Side-chain swaps in a minibinder against a DUF4258 domain-containing protein

The target was a DUF4258 domain-containing protein from Betaproteobacteria.

Target sequence: MAQIPIPFQLSGPMALRLIREIAQDSSRVIVTTHARKRMRERRISLPQVLNCLVKGQIAEGPAQDVHGNWVCTLRWRDAGDFLRVAVALKHDVTTGHKVIVITVMYED

Starting binder sequence: EPLSAEEIMDLIDRAPDKFPPSSSQERLAFQILYLGQSPNPAARRMAEEAEAELRRMGGPFFEEIRRLKREVAAEAERRRREAEAAQ

Here is the predicted structure of the unmutated complex.
């Protein structure tokens, strides 16, 4: 169910604006099991992830995945290192737009 | 039919211990395997560019991702066939 036909795509600035708006309410940010595992392994906290969503910049994407969601990567300089957060922007007809955190890492 | 982002990350996590990827290699692998399933032109470009970059880095992890790419395609096809047979 793609709402945006090819070649139409969500712009980076619009994706960033939506992600920042959604991330103001942490209940709309869903962290996957995989992302939680990476956060533990890499000692990345939820506040750091939320800061990247609110303060970061688009590093890759947005690009539409096979499920019709918009995938991108944000990056944000956290105390000298860049944090990357891969997300999917999803619209849920029942609960509205959500940001799904797919994975997190530091740039190496 | 397509594999989910979680399933793709699980496949990447099971890479043999002797090929542990850097964070950059993991990021590229996700783009190759997950976004490579999408018909969206931007997703396809990102997957293709990621594969080219991982190929330039070389090594056993790139060869493992090439193998996994075939596995992902085969699994997606099996799911399609099973869905058709259930109709």
């Amino acid at each position: 169910m793609a709402q945006i036909p090819i070649p139409f795509q969500l712009s980076g600035p619009m994706a960033l604006r939506l992600i920042r708006e959604i991330a103001q309410d942490s209940s709309r940010v869903i962290v996957t099991t995989h992302a939680r595992k990476r956060m533990r392994e890499r000692r990345i906290s939820l506040p750091q992830v939320l800061n990247c969503l609110v303060k970061g910049q688009i590093a890759e994407g947005p690009a539409q995945d096979v499920h019709g969601n918009w995938v991108c990567t944000l990056r944000w300089r956290d105390a000298g290192d860049f944090l990357r957060v891969a997300v999917a922007l999803k619209h849920d007809v029942t609960t509205g737009h959500k940001v799904i955190v797919i994975t997190v890492m530091y740039e190496d | 039919e397509p594999l989910s982002a979680e399933e793709i990350m699980d496949l990447i996590d099971r890479a043999p211990d002797k090929f542990p990827p850097s964070s950059s290699q993991e990021r590229l692998a996700f783009q190759i395997l997950y976004l490579g399933q999408s018909p969206n032109p931007a997703a396809r470009r990102m997957a293709e560019e990621a594969e080219a970059e991982l190929r330039r880095m070389g090594g056993p992890f790139f060869e493992e991702i090439r193998r996994l790419k075939r596995e992902v395609a085969a699994e997606a096809e099996r799911r399609r066939r099973e869905a058709e047979a259930a109709q």

All structures and binding outcomes described here came from computation, not from experiment.

The first mutant changed the binder's glutamate 6 to threonine in helix 1, and glutamate 26 to aspartate and glutamine 31 to methionine in helix 2. It greatly underperformed the starting design, its parent, in silico. Thr6 lost contact with target Thr32. The shorter Asp26 kept a salt bridge to target Arg38 and gained a hydrogen bond to Thr103, but no longer paired with Arg42. Met31 touched target Glu60 without the hydrogen bond glutamine had made. The lost polar pairings were plausible causes, though no swap was isolated.

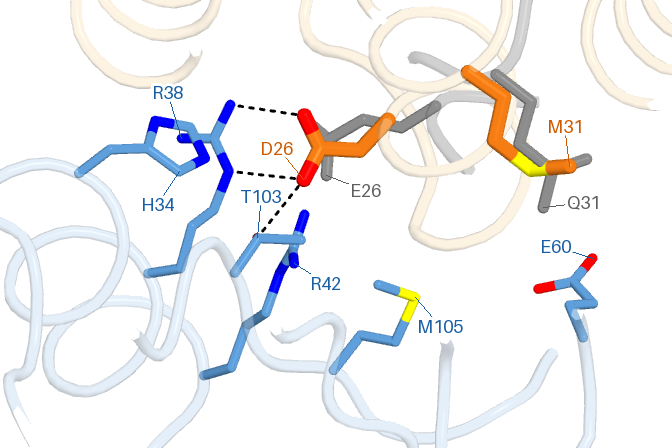
Glutamate 26 to aspartate and glutamine 31 to methionine near target Arg38, Arg42, Glu60 and Thr103, with old side chains gray, new ones orange and target residues blue. These views use one predicted model apiece and draw its polar contacts as dashes; a bond that most other predictions lack is treated as absent in the text.

Swapping methionine 9 to glutamate in helix 1 left predicted affinity essentially unchanged. Methionine had rested against target His34; glutamate also hydrogen-bonded to it and reached Ile102. Binder Glu6 lost contact with target Thr32, perhaps offsetting these gains.

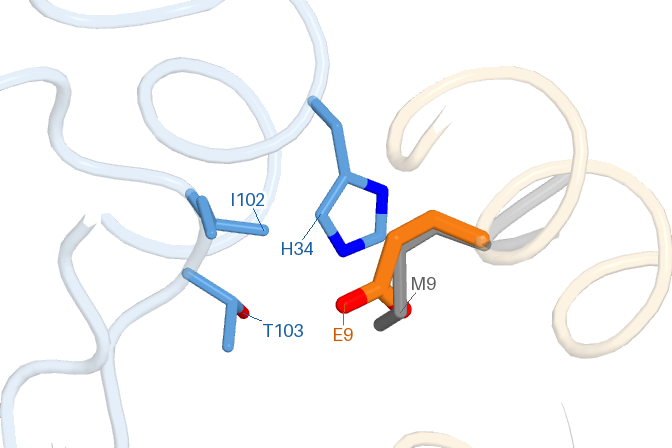
Methionine 9 to glutamate, with target His34, Ile102 and Thr103.

With serine 23 changed to proline, early in helix 2, predicted affinity increased. Proline kept serine's contact with target Met105 and added one with Arg42. Its ring offers more nonpolar surface and often suits the first turn of a helix, either of which may have contributed. This mutant became the parent.

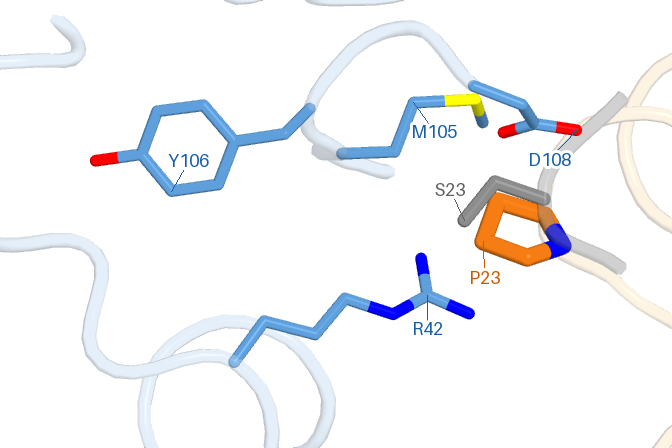
Serine 23 to proline, with target Arg42, Met105 and Asp108.

Changing tyrosine 34 to isoleucine in helix 2 was expected to hurt binding. Tyrosine had lain against target Asp65 and His67 and hydrogen-bonded to Asp65, whereas isoleucine only touched Asp65. Binder Asn40 also lost its hydrogen bond to the target's Gln64 backbone. New backbone bonds from binder Pro2 and Leu3 to target His67 apparently did not compensate for the missing ring.

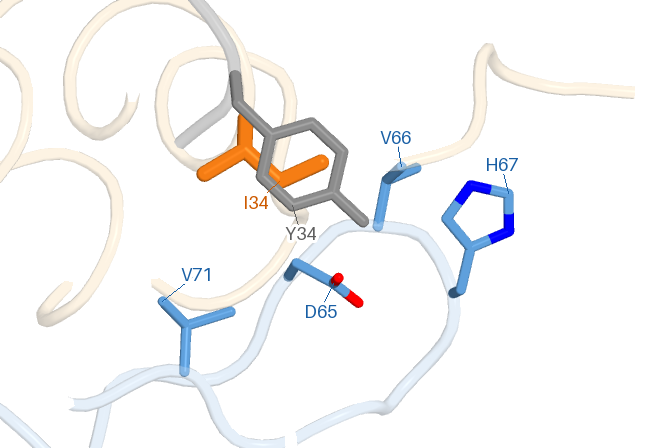
Tyrosine 34 to isoleucine, with target Asp65 and His67.

The mutant carrying phenylalanine 30 to tyrosine, also in helix 2, underperformed in silico. Both rings sat against target Ile102, so the contacts did not explain the result. The added hydroxyl may have been poorly suited to this nonpolar neighbor.

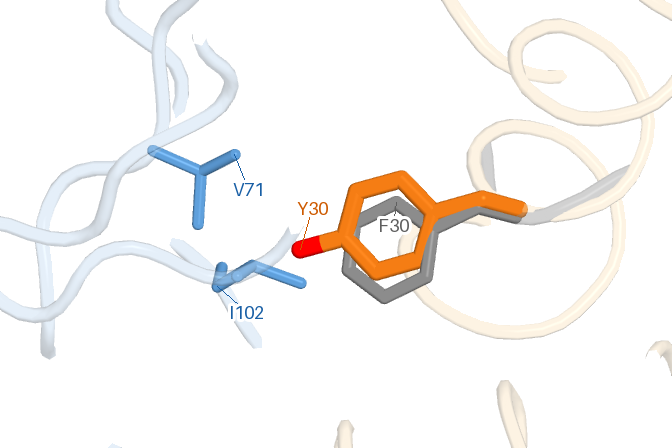
Phenylalanine 30 to tyrosine, with target Val71 and Ile102.

A mutant combining glutamate 1 to glutamine at the N-terminus, glutamate 6 to aspartate in helix 1 and glutamine 31 to asparagine in helix 2 outperformed the parent in silico. Position 1 stayed clear of the target, Asp6 only grazed target Thr32 and His34, and Asn31 preserved the hydrogen bond to target Glu60. Binder Asp13 gained a salt bridge with target Lys37, while binder Leu35 lost contact with target Asp65. The new charge pair may have helped, but no single swap could be credited. All three were carried forward.

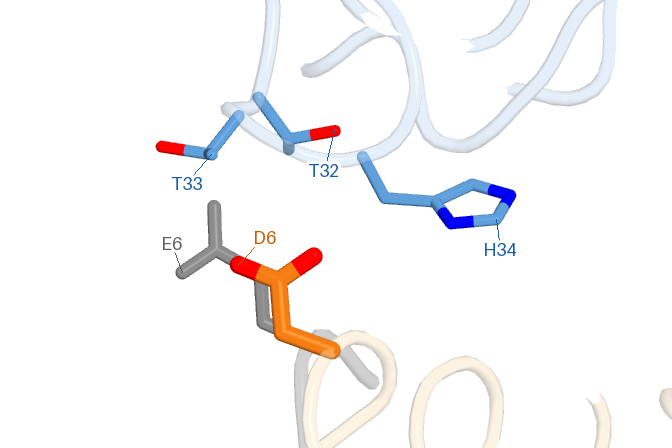
Glutamate 6 to aspartate, with target Thr32, Thr33 and His34.

Glutamate 26 to arginine and leucine 35 to methionine in helix 2, together with serine 38 to glutamine in the following loop, sharply decreased predicted affinity. The binder could not be placed reliably, so the new contacts were unknown. In the parent, Glu26 had paired with target Arg38 and Arg42, Leu35 had touched target Val71, and Ser38 had bonded to the target's Gln64 backbone. Repulsion between arginines was one possible cause, and crowding in the loop another.

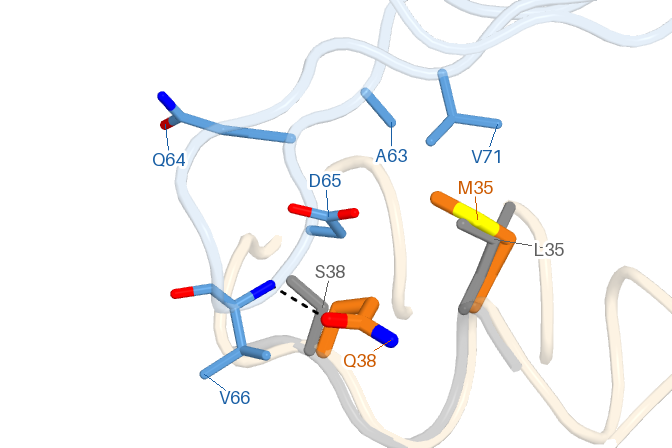
Serine 38 to glutamine and leucine 35 to methionine, with target Gln64, Asp65, Val66 and Val71.

On its own, serine 38 to glutamate was expected to hurt binding severely. Serine had nestled against target Asp65 and Val66 while hydrogen-bonding to the Gln64 backbone; glutamate retained only the Val66 contact. Binder Tyr34 also lost target His67, and binder Asn40 no longer lay against target Gln64. A long, acidic side chain probably fitted poorly so close to the target's Asp65.

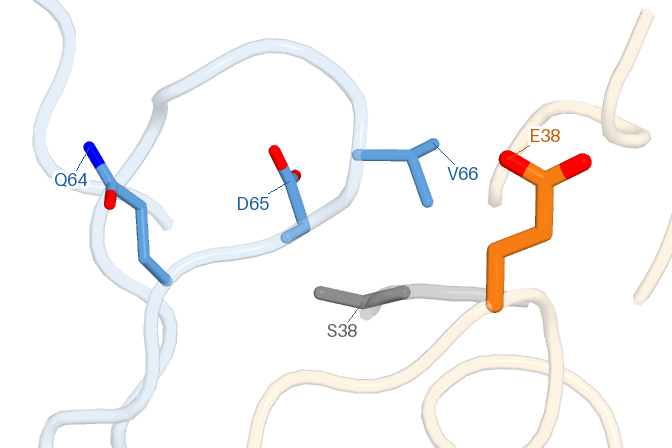
Serine 38 to glutamate, with target Gln64, Asp65 and Val66.

Predicted affinity decreased when alanine 43 was changed to serine in helix 3. Alanine had only brushed target Ala63 and Gln64. Serine formed a hydrogen bond to the Gln64 backbone, but binder Asn40 lost its own. Binder Leu35 and Met46 gained contact with target Ala63, while Leu35 left target Val71 and binder Ser38 left target Val66. The new bond thus seemed to come at the cost of the surrounding fit.

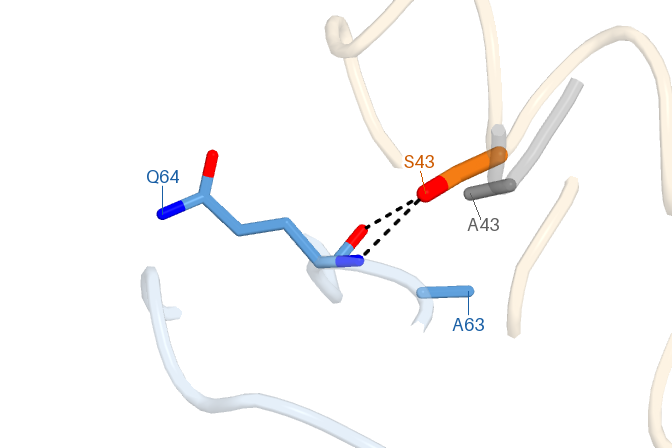
Alanine 43 to serine, with target Ala63 and Gln64.

Another mutant joined alanine 5 to isoleucine and aspartate 13 to isoleucine in helix 1 with asparagine 40 to glutamate in the loop after helix 2, and it underperformed in silico. Ile5 made firmer contact with target Ile102, and Glu40 kept asparagine's interactions with target Gln64. Ile13 touched target His34 but gave up the salt bridges to Lys37 and Arg38. Binder Glu26 gained hydrogen bonds to target His34 and Thr103, whereas binder Asn31 lost its bond to target Glu60. Removing an acid from the basic patch was a likely, though unisolated, cause.

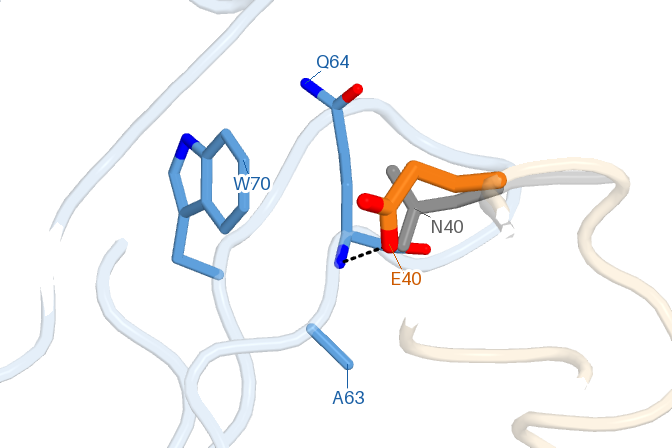
Asparagine 40 to glutamate, with target Ala63, Gln64 and Trp70.

Alanine 42 to proline, early in helix 3, made little difference to predicted affinity. Both residues touched target Ala63, suggesting that the site tolerated the ring without profiting from it.

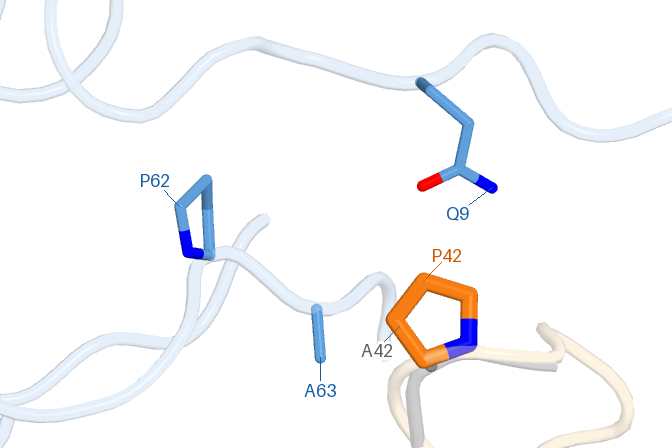
Alanine 42 to proline, with target Pro62 and Ala63.

The swap of glutamate 26 to tyrosine in helix 2 was expected to hurt binding. Tyrosine hydrogen-bonded to target Arg38 and lay against it and Met105, but could not replace the salt bridges to Arg38 and Arg42. Binder Arg27 also lost target Met105, and binder Tyr34 lost target His67. Together with the earlier mutants at this position, the result suggested that both glutamate's charge and its reach mattered.

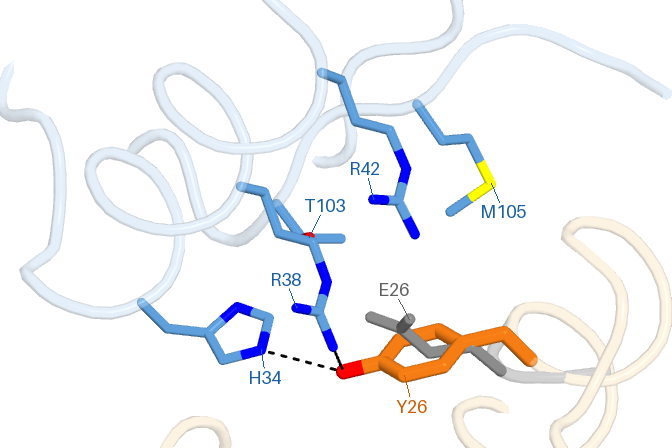
Glutamate 26 to tyrosine, with target Arg38, Arg42 and Met105.

Serine 38 to isoleucine, in the loop after helix 2, caused a large decrease in predicted affinity. Isoleucine touched target Asp65 but lost Val66 and the hydrogen bond to the Gln64 backbone. As with glutamate, the binder's Tyr34 and Asn40 also lost contacts. Since acidic and nonpolar replacements fared similarly, the site probably needed serine's small size, its hydroxyl or both.

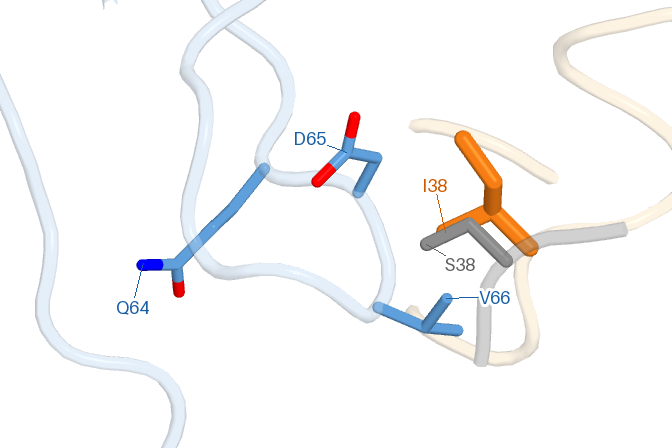
Serine 38 to isoleucine, with target Gln64, Asp65 and Val66.

A mutant with serine 4 to aspartate in the N-terminal loop, tyrosine 34 to phenylalanine in helix 2 and alanine 42 to glycine in helix 3 roughly matched the parent in silico. Position 4 still skimmed target His67, Gly42 had less contact with target Ala63, and binder Asn40 lost its hydrogen bond to target Gln64. Phe34 could not hydrogen-bond to target Asp65 but still lay against both Asp65 and His67. The contrast with isoleucine suggested that the ring mattered more than the hydroxyl, although the accompanying swaps blurred the comparison.

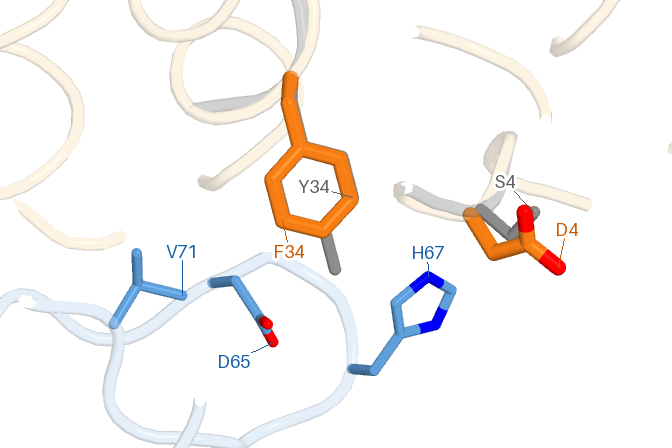
Tyrosine 34 to phenylalanine and serine 4 to aspartate, with target Asp65 and His67.

Predicted affinity also held steady with serine 4 to threonine in the N-terminal loop, proline 23 to arginine in helix 2 and lysine 69 to glutamate in helix 4. Position 4 remained marginal, and position 69 stayed off the interface. Arg23 kept proline's contact with target Met105 and added a salt bridge to Asp108, while binder Arg27 lost target Met105. Gains and losses may have balanced.

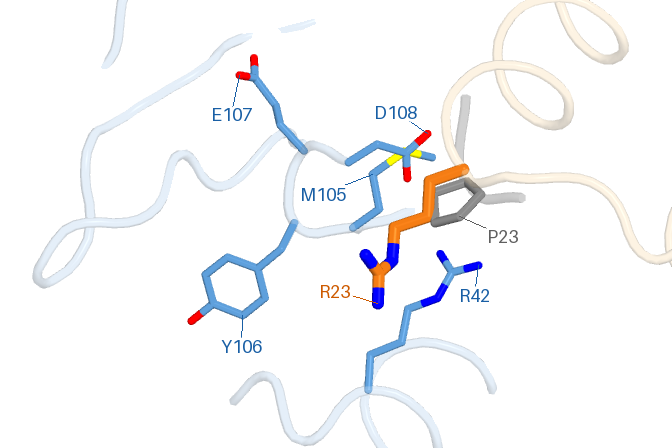
Proline 23 to arginine, with target Arg42, Met105 and Asp108.

Changing proline 16 to methionine in helix 1 was expected to help binding. Proline had made no lasting contact, whereas methionine reached target Arg38, plausibly covering the nonpolar part of its side chain. Binder Glu26 gained contact with target Met105 and binder Arg27 with target Arg84, although binder Pro23 left target Met105. The swap was kept.

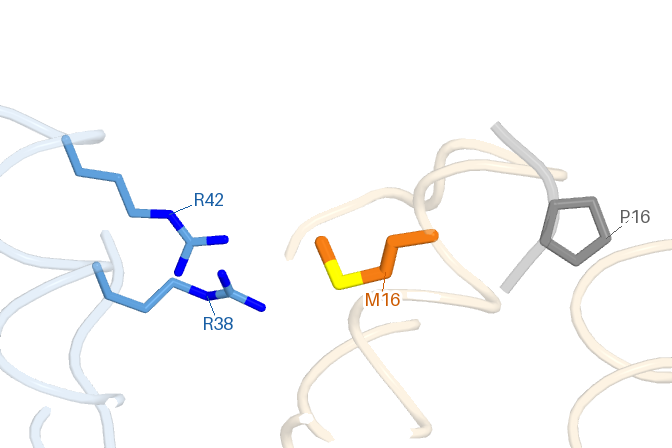
Proline 16 to methionine, with the old binder laid onto the new pose, beside target Arg38 and Arg42.

This mutant was the best overall, with a confidently modelled interface, and it far outperformed the starting design in silico. It carried Gln1, Asp6, Met16, Pro23 and Asn31.

Final binder sequence: QPLSADEIMDLIDRAMDKFPPSPSQERLAFNILYLGQSPNPAARRMAEEAEAELRRMGGPFFEEIRRLKREVAAEAERRRREAEAAQ

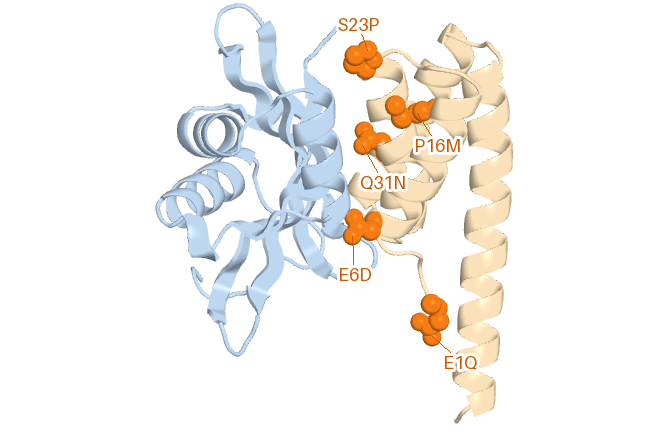
The whole final complex, with the target pale blue, the binder pale orange and side chains that differ from the start as orange spheres.

The predictions favored acidic binder residues facing the target's basic helix: Asp13 against Lys37 and Arg38, and a full-length Glu26 against Arg38 and Arg42. They also favored methionine at binder position 16 beside that patch and proline at 23, where arginine appeared tolerable. Along helix 2, the preferred arrangement placed phenylalanine at 30 against target Ile102, an amide at 31 bonding to target Glu60 and an aromatic ring at 34 over target Asp65 and His67. A small serine at 38, bonded to the target's Gln64 backbone, was the clearest computed requirement, while binder positions 4, 9 and 42 seemed permissive. The predictions argued against larger side chains at binder position 38, removing the acids at 13 or 26, replacing the ring at 34 with an aliphatic group, and adding a hydroxyl at 30 or 43.